The target was the UPF0297 protein GX291_04550, a small protein from Bacillota. Its site spanned several helical stretches and the loops between them, mixing tyrosines and small residues with charged side chains, many of them basic.

Target sequence: MSENLNNTMKYDGFQEQELSMSEVIRIVYRALKERGYEPENQIVGYILSGDPTYITSHNDARKLVRQVERDDLLAAILKSYIENEKIAE

The binder was an antibody Fv, with this starting sequence: VH: EVQLLESGGGLVQPGGSLRLSCAASGFTFSEYIDMWVRQAPGKGLEWVSSINSDNGRTFYADTVKGRFTISRDNSKNTLYLQMNSLRAEDTAVYYCARLEIGDSTIDQYWGQGTLVTVSS VL: QSALTQPASVSGSPGQSITISCTGTSSDGGGGQPVSWYQQHPGKAPKLMIYDIDKRPSGVSNRFSGSKSGNTASLTISGLQAEDEADYYCSSTRFPGSLVFGTGTKVTVL

In silico complex, binder last:
């Protein structure tokens, strides 16, 4: 039995994975939406304040979001925006 | 188990200053938010300020920004509220609270409150 | 500035169920906003009764339940008892990292 924890998220096709920032955001967004929150407001509030009570515990979303650094989460969001808007071309 | 005890309230003239303390006994292993909540006589609850254990970031109600400063001394397990330029509308019972934040739970601890009276 | 609006008072007889509403606005970064409920007896500190819409801290009776539809949260107290006579506040989080309490509801047990 083997497990490749350090590189799972960087190589497509593996079933064992550490979640990417994109997947973390997706899971947290959907959990918030299912609970009747407005997910953007809650996620931005969490990033700005560091208060994890912004994030519902539904579907383990709070546990998941606390396993990543908020500055890494924000950086991933900003990188995606820059790429999609072609700001750095 | 955490217990919280406020002190430092009292009578002060408008424009004066006070420093409130909230001594915590017990130890918190989880992430927590410390906060001050005030209640004017016969009125509802008003959040005043918060400080996060994780990153030390502070937040203030608009009514106190620039006049009040929240801080914490981890070596004494004590939360502070420095109140400057006090006004009559700051008259209230001031509660400290700690919210311990788990993955699926929130536990809370509150002090008994300390009265601040701002009057000539 | 938006506030969380609650009725000033609600009353009921022992054994009845009562419901307290709390309505925010969707425009302030607080849409779907009221997510927690606090109980306060006279002269005492507030006590958290409900968080994350419908979850109870340990030690809170299952007679207290929460729900939410759109921007309106509800606290329901079933099997009303004399000890439930208190003030009740909803709360929500707002940008950037602030907390808001509702206007408060006095519950009277007849």
């Amino acid at each position: 039995m083997s497990e490749n924890l350090n590189n799972t998220m960087k190589y497509d096709g593996f079933q064992e994975q550490e979640l990417s920032m994109s997947e973390v955001i997706r899971i947290v967004y959907r959990a918030l939406k299912e609970r009747g929150y407005e997910p953007e407001n809650q996620i931005v509030g969490y990033i700005l304040s560091g208060d994890p009570t912004y994030i519902t515990s539904h579907n383990d979303a709070r546990k998941l979001v606390r396993q990543v650094e908020r500055d890494d989460l924000l950086a991933a969001i900003l990188k995606s925006y820059i790429e999609n808007e072609k700001i750095a071309e | 188990e955490v217990q919280l005890l406020e002190s430092g309230g009292g009578l002060v003239q408008p424009g004066g200053s006070l420093r409130l303390s909230c001594a915590a006994s017990g130890f918190t292993f989880s992430e927590y938010i410390d906060m001050w909540v005030r209640q004017a006589p016969g009125k509802g609850l008003e959040w005043v300020s918060s400080i996060n254990s994780d990153n030390g970031r502070t937040f203030y109600a608009d009514t106190v920004k620039g006049r009040f400063t929240i801080s914490r001394d981890n070596s004494k397990n004590t939360l502070y509220l420095q109140m400057n330029s006090l006004r009559a509308e700051d008259t209230a019972v001031y509660y400290c609270a700690r919210l311990e934040i788990g993955d699926s739970t929130i536990d809370q601890y509150w002090g008994q409150g300390t009265l601040v009276t701002v009057s000539s | 500035q938006s506030a969380l609006t609650q009725p000033a008072s609600v009353s009921g007889s022992p054994g009845q169920s009562i419901t307290i509403s709390c309505t925010g606005t969707s425009s302030d970064g607080g849409g779907g906003q009221p997510v927690s409920w606090y109980q306060q007896h006279p002269g005492k500190a507030p006590k958290l009764m409900i968080y994350d819409i419908d979850k109870r801290p340990s030690g809170v009776s299952n007679r207290f339940s929460g729900s939410k539809s759109g921007n309106t949260a509800s606290l329901t107290i079933s099997g009303l008892q004399a000890e439930d006579e208190a003030d009740y506040y909803c709360s929500s989080t707002r940008f950037p990292g602030s907390l808001v309490f509702g206007t408060g509801t006095k519950v009277t047990v007849l």

Binder residues are marked HC (heavy chain) or LC (light chain), and residues without a prefix belong to the target. Numbering runs sequentially along each chain and follows no antibody scheme. Structures and outcomes alike came from computational prediction, not from an assay. Each mutant was made from, and compared with, the best design so far, called the incumbent.

The first mutant, LC G29V in CDR-L1, had lower predicted affinity. The glycine had only grazed N41, and the valine version could not be placed reliably on the target, so the contacts did not explain the loss. The loop may have needed the small size or backbone freedom of glycine.

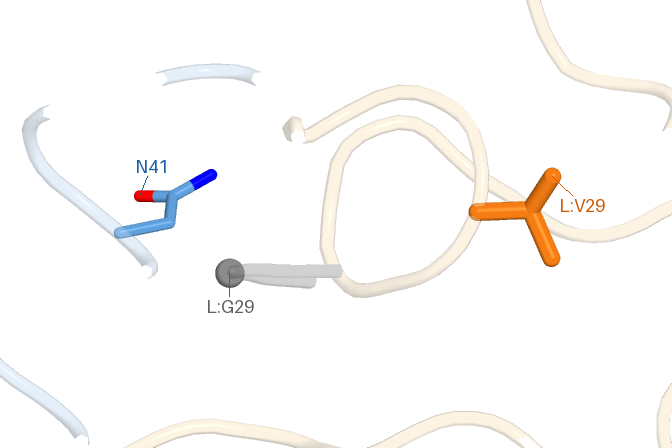
LC G29V near N41, overlaid on the earlier pose, with the old side chain in gray, the new one in orange and target residues in blue. Throughout, dashed lines are the polar contacts of just the one model drawn; the text counts only contacts that most of the models share.

Pairing HC D103E with LC G29P reduced predicted binding. HC D103, in CDR-H3, had rested against K63 and formed a salt bridge with R66, while LC G29 lay at the edge of the site by N41. No dependable binding mode emerged. Glutamate keeps the charge but reaches farther, and proline restricts the backbone, so either could have been responsible.

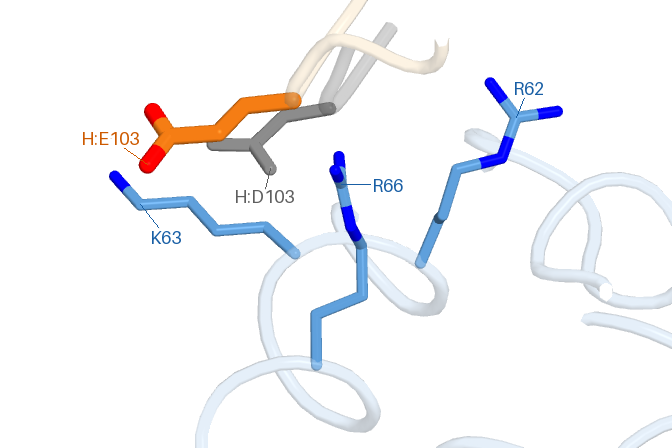
HC D103E overlaid on the earlier pose, with R62, K63 and R66.

With LC G32K and LC D52N, predicted affinity was far lower. LC G32 had made no lasting contact, but LC D52 in CDR-L2 had hydrogen-bonded to Y37, T56 and S57, and through its backbone to R35. The mutant's placement was uncertain. Asparagine replaces an accepting oxygen with a donor group and removes the charge, which plausibly upset that network, although the lysine may have contributed.

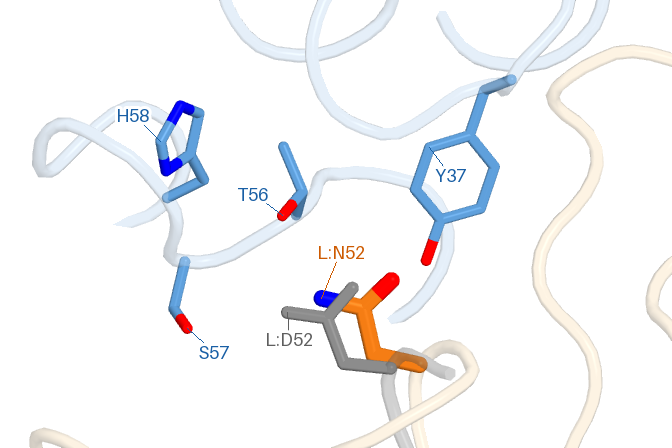
LC D52N superimposed on the earlier pose, among Y37, T56, S57 and H58.

The combination of HC F59V, HC D103G and LC S26D lowered predicted affinity. It removed a CDR-H2 ring that lay against S49 and the carboxylate paired with R66, whereas LC S26 had no consistent partner. The new contacts could not be established, and the two lost side chains were only the likeliest causes.

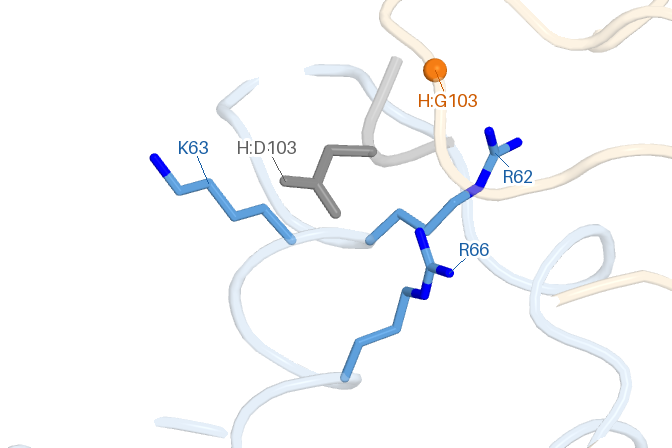
HC D103G laid onto the earlier pose, beside R62, K63 and R66.

Next came LC Q33T, LC V35N and LC D52W, and predicted binding was sharply reduced. Originally, LC Q33 brushed Q42, LC V35 packed against Y37, and LC D52 held its polar network. No trustworthy complex was obtained. A bulky indole seemed a poor substitute for the aspartate, and a polar residue at LC 35 may also have weakened the packing on Y37.

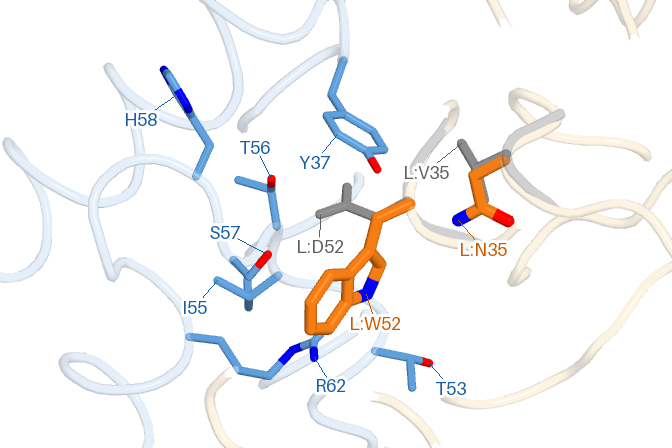
LC D52W and LC V35N overlaid on the earlier pose, with target residues including Y37, T56 and S57.

LC D54V, in CDR-L2, improved predicted binding, and this mutant replaced the starting design as the incumbent. The aspartate had formed a salt bridge with R35, and the valine packed against that arginine instead. A close approach between the positive charges of LC K55 and R35 also disappeared. Arginine offers a hydrocarbon stem as well as a charge, and nonpolar contact with less nearby repulsion apparently outweighed the ion pair.

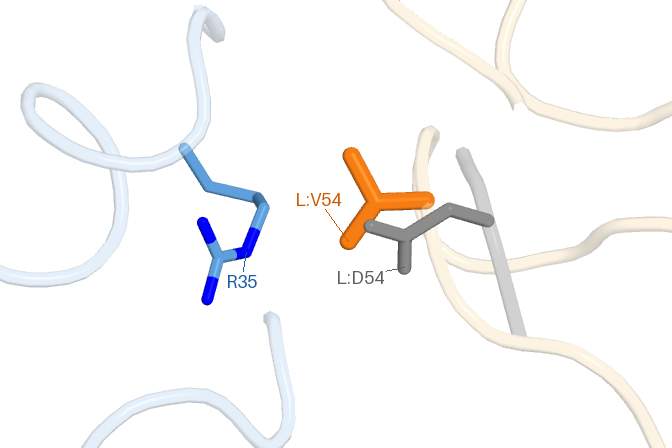
LC D54V next to R35.

HC G102D and HC S104D, together with the reversion LC V54D, gave much lower predicted affinity. The backbone of HC G102 had hydrogen-bonded to R62 and R66, HC S104 had lightly touched S57 and R62, and LC V54 had leaned on R35. The mutant had no well-defined pose. Losing the valine probably cost something, and three consecutive aspartates may have distorted CDR-H3 despite the basic surface nearby.

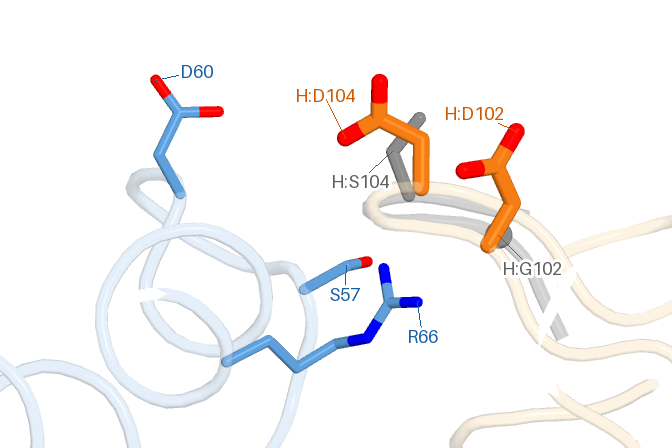
HC G102D and HC S104D with S57, D60 and R66.

For LC T93N in CDR-L3, predicted affinity was higher, and the mutation joined LC D54V in the incumbent. Asparagine preserved the threonine's packing against Y54 and added a hydrogen bond to T53. The longer reach of its amide may have explained the gain, which came even though HC R57 now sat close to the like-charged R70.

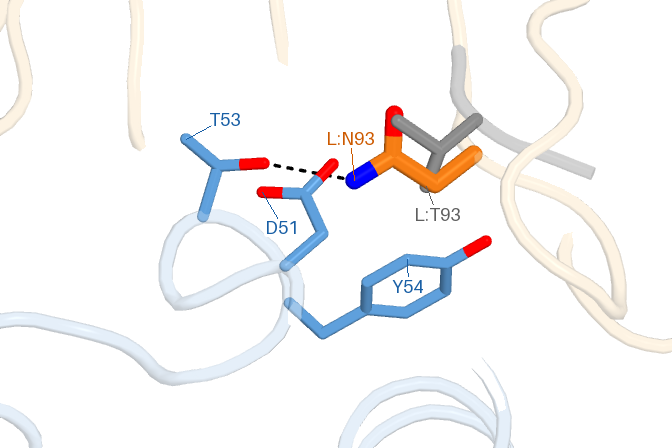
LC T93N with D51, T53 and Y54.

HC D103W reduced predicted binding. Tryptophan lay against both K63 and R66 but could not reproduce the aspartate's salt bridge to R66. Exchanging an ion pair for packing had helped at R35, but this basic patch appeared to need the negative charge.

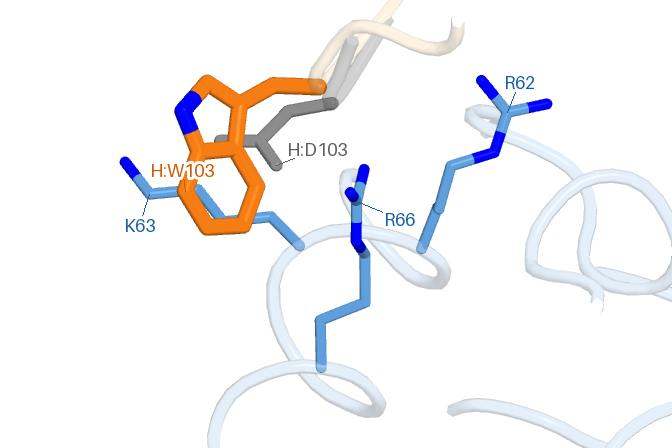
HC D103W beside R62, K63 and R66.

At the same position, HC D103R left predicted affinity far below the incumbent's. The arginine only skimmed S57 and K63, and the salt bridge was gone. The backbone hydrogen bonds from HC I101 to R66 and from HC G102 to R62 went with it. A positive side chain facing a positive patch probably disturbed the neighbouring loop, which would explain why it cost more than neutral tryptophan.

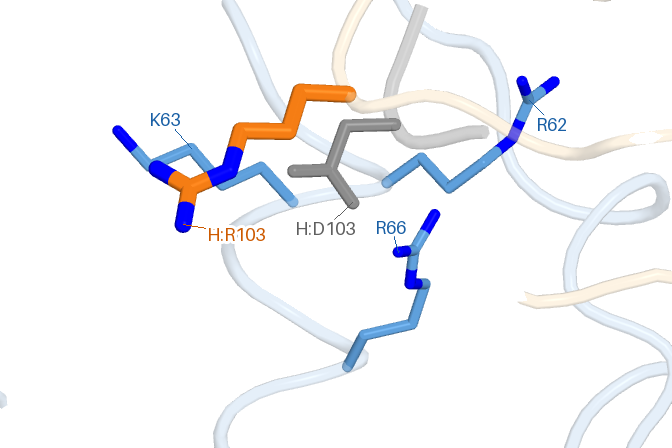
HC D103R beside R62, K63 and R66.

When HC G102T was combined with LC S98G, predicted binding improved, and both were carried forward. HC T102 kept the backbone hydrogen bond to R62, but neither it nor HC I101 retained one to R66. LC 98 stayed in marginal contact with Y54. Elsewhere, LC N93 gained a hydrogen bond to Q42, and LC F95 traded packing on N41 and G45 for L48. These mixed changes suggested that both CDR3 loops had resettled, without clearly explaining the gain or assigning it to either mutation.

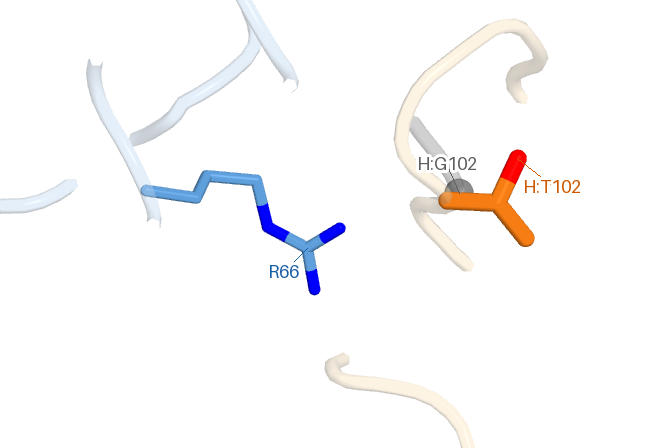
HC G102T near R66.

HC I33V with LC G30R left predicted binding essentially unchanged, so the incumbent stayed. Shortening the CDR-H1 isoleucine loosened its contact with D51. LC G30 had grazed N41, and the arginine made only glancing contact with E40, N41 and V44. Both positions seemed tolerant of these changes, unless opposing effects cancelled.

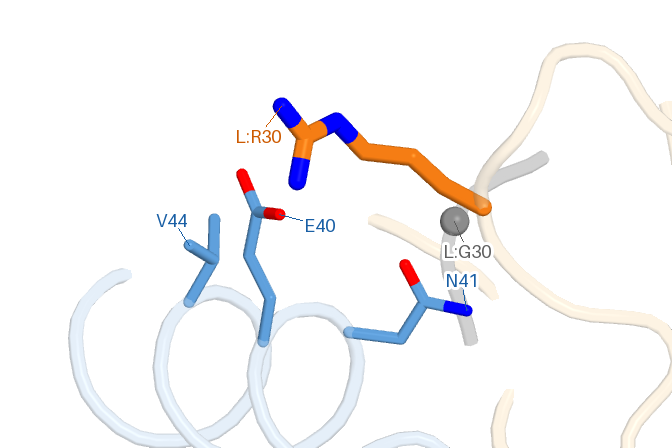
LC G30R with E40, N41 and V44.

The reversion LC V54D, this time alone, lowered predicted affinity. The salt bridge to R35 replaced the valine's packing, and LC K55 was again close to that arginine. LC N93 regained its hydrogen bond to T53, but those from LC K55 to S57 and from the HC T105 backbone to R62 were lost, as was the packing of LC I53 on G36. The preference for valine thus held in a second background.

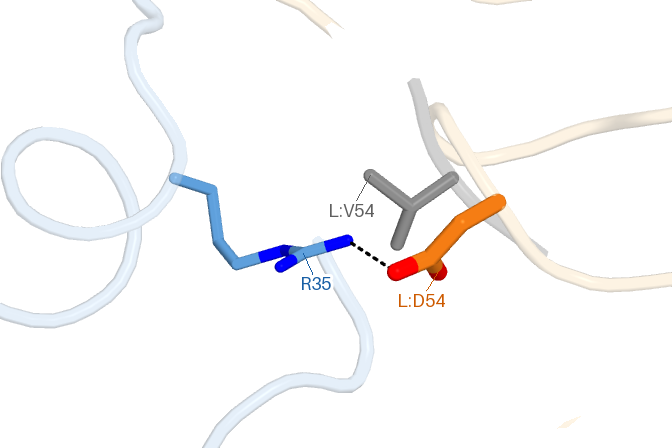
LC V54D next to R35.

A mutant carrying HC E31D and the reversion LC N93T showed reduced predicted binding. In CDR-H1, the shorter acid kept the salt bridge to R66 but no longer packed against P52. Threonine at LC 93 retained both the Q42 hydrogen bond and the Y54 contact. The contacts pointed toward HC E31D, but threonine had already fared worse than asparagine, so both mutations may have mattered.

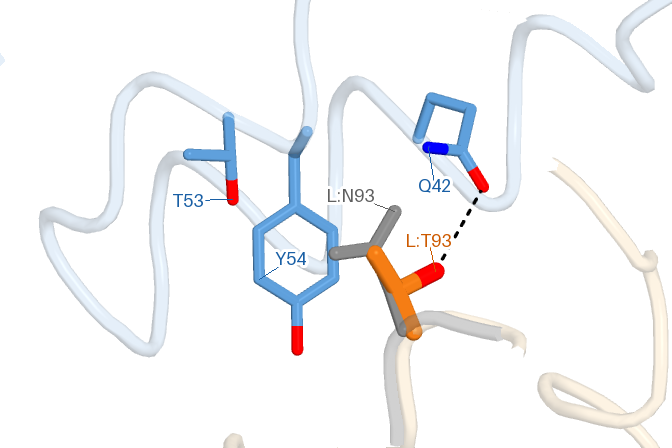
LC N93T with Q42, T53 and Y54.

With LC N93V alone, predicted affinity was lower. Valine still lay against Y54 but had no polar group to bond with Q42. Since threonine could make that bond and had also been less favorable, the advantage of asparagine probably involved its shape, unbranched at the beta carbon, as well as its polarity.

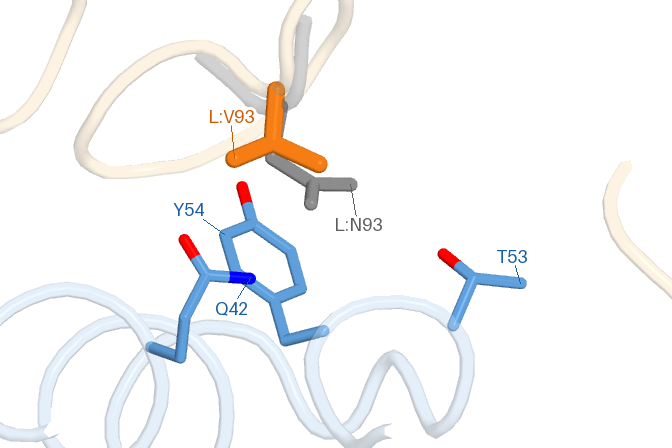
LC N93V with Q42, T53 and Y54.

Introducing HC N52L, LC K55I and LC P96V raised predicted affinity, and all three entered the incumbent. At HC 52 in CDR-H2, a hydrogen bond to the S49 backbone gave way to leucine packing against G50 and D51. LC I55 only brushed S57, to which the lysine had hydrogen-bonded. LC V96 extended the proline's contact with L48 to include S49. The bonds from HC T105 to R62 and LC N93 to Q42 disappeared, as did the contact of LC F95 with L48. Better packing along L48 to D51 may have outweighed these losses, but no mutation was tested separately.

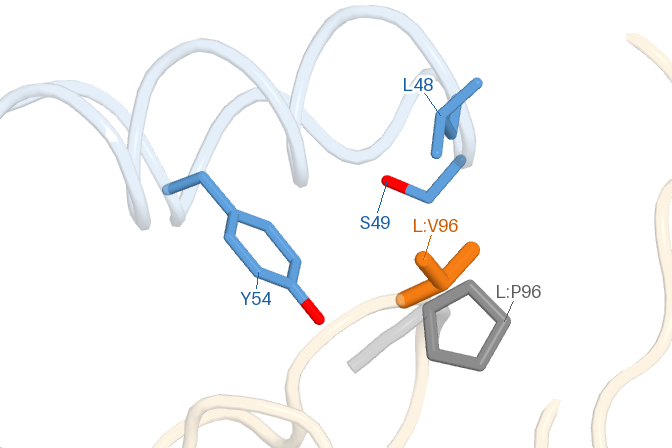
LC P96V with L48, S49 and Y54.

After LC F95P in CDR-L3, predicted binding was about the same, and the mutation was not kept. Phenylalanine had packed against N41 and V44, whereas proline scarcely reached G45 and Y54. LC Q33 also lost its packing on Y37 and its hydrogen bond to the E38 backbone. The contacts did not reveal why these losses were tolerated.

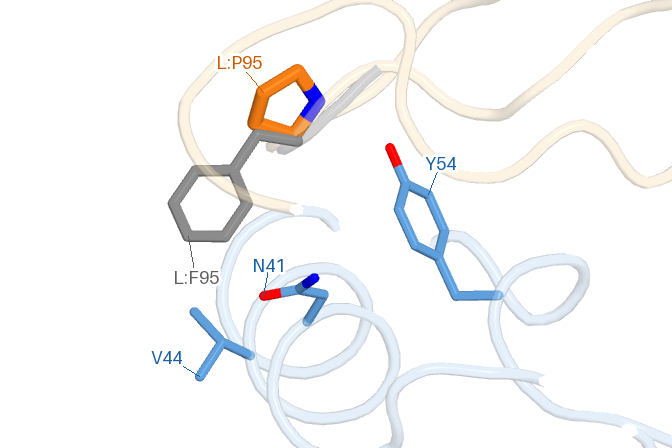
LC F95P with N41, V44 and Y54.

The best design overall carried HC N52L, HC G102T, LC D54V, LC K55I, LC T93N, LC P96V and LC S98G. Its predicted affinity was far higher than that of the starting design, and its interface was modelled with confidence.

Final sequence: VH: EVQLLESGGGLVQPGGSLRLSCAASGFTFSEYIDMWVRQAPGKGLEWVSSILSDNGRTFYADTVKGRFTISRDNSKNTLYLQMNSLRAEDTAVYYCARLEITDSTIDQYWGQGTLVTVSS VL: QSALTQPASVSGSPGQSITISCTGTSSDGGGGQPVSWYQQHPGKAPKLMIYDIVIRPSGVSNRFSGSKSGNTASLTISGLQAEDEADYYCSSNRFVGGLVFGTGTKVTVL

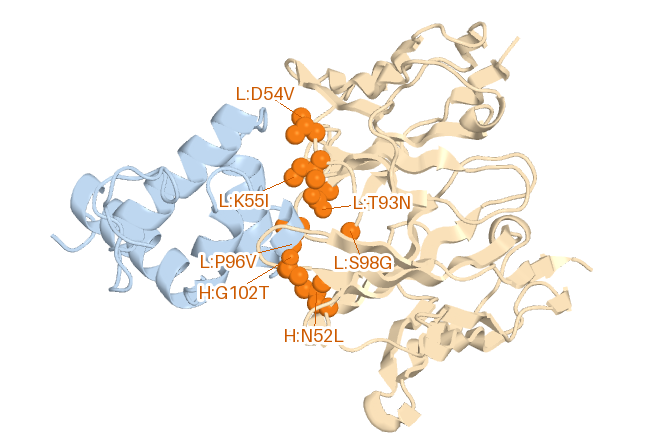
The whole final complex, with the target in pale blue, the binder in pale orange and side chains that differ from the start as orange spheres.

Overall, the predictions favored two acidic anchors. One was HC D103 facing K63 and R66, supported by HC E31 at R66 and P52. The other was LC D52 among Y37, T56 and S57, although it was only ever changed alongside other residues. They also favored valine over aspartate at LC 54 against R35, and asparagine over threonine or valine at LC 93 against Y54. Aliphatic residues at HC 52, LC 55 and LC 96 were favored as a set, with HC 52 and LC 96 covering L48 to D51, and HC T102 and LC G98 were favored as a pair. HC I101 and HC I106 on T53, and the CDR-L3 backbone bonds to Y54, were present in both the starting and final designs but went untested. The changes to avoid, by these predictions, were removing or especially reversing the charge at HC 103, restoring the acid at LC 54 and replacing the glycine at LC 29, and, less certainly, altering LC D52 or crowding more acids into CDR-H3.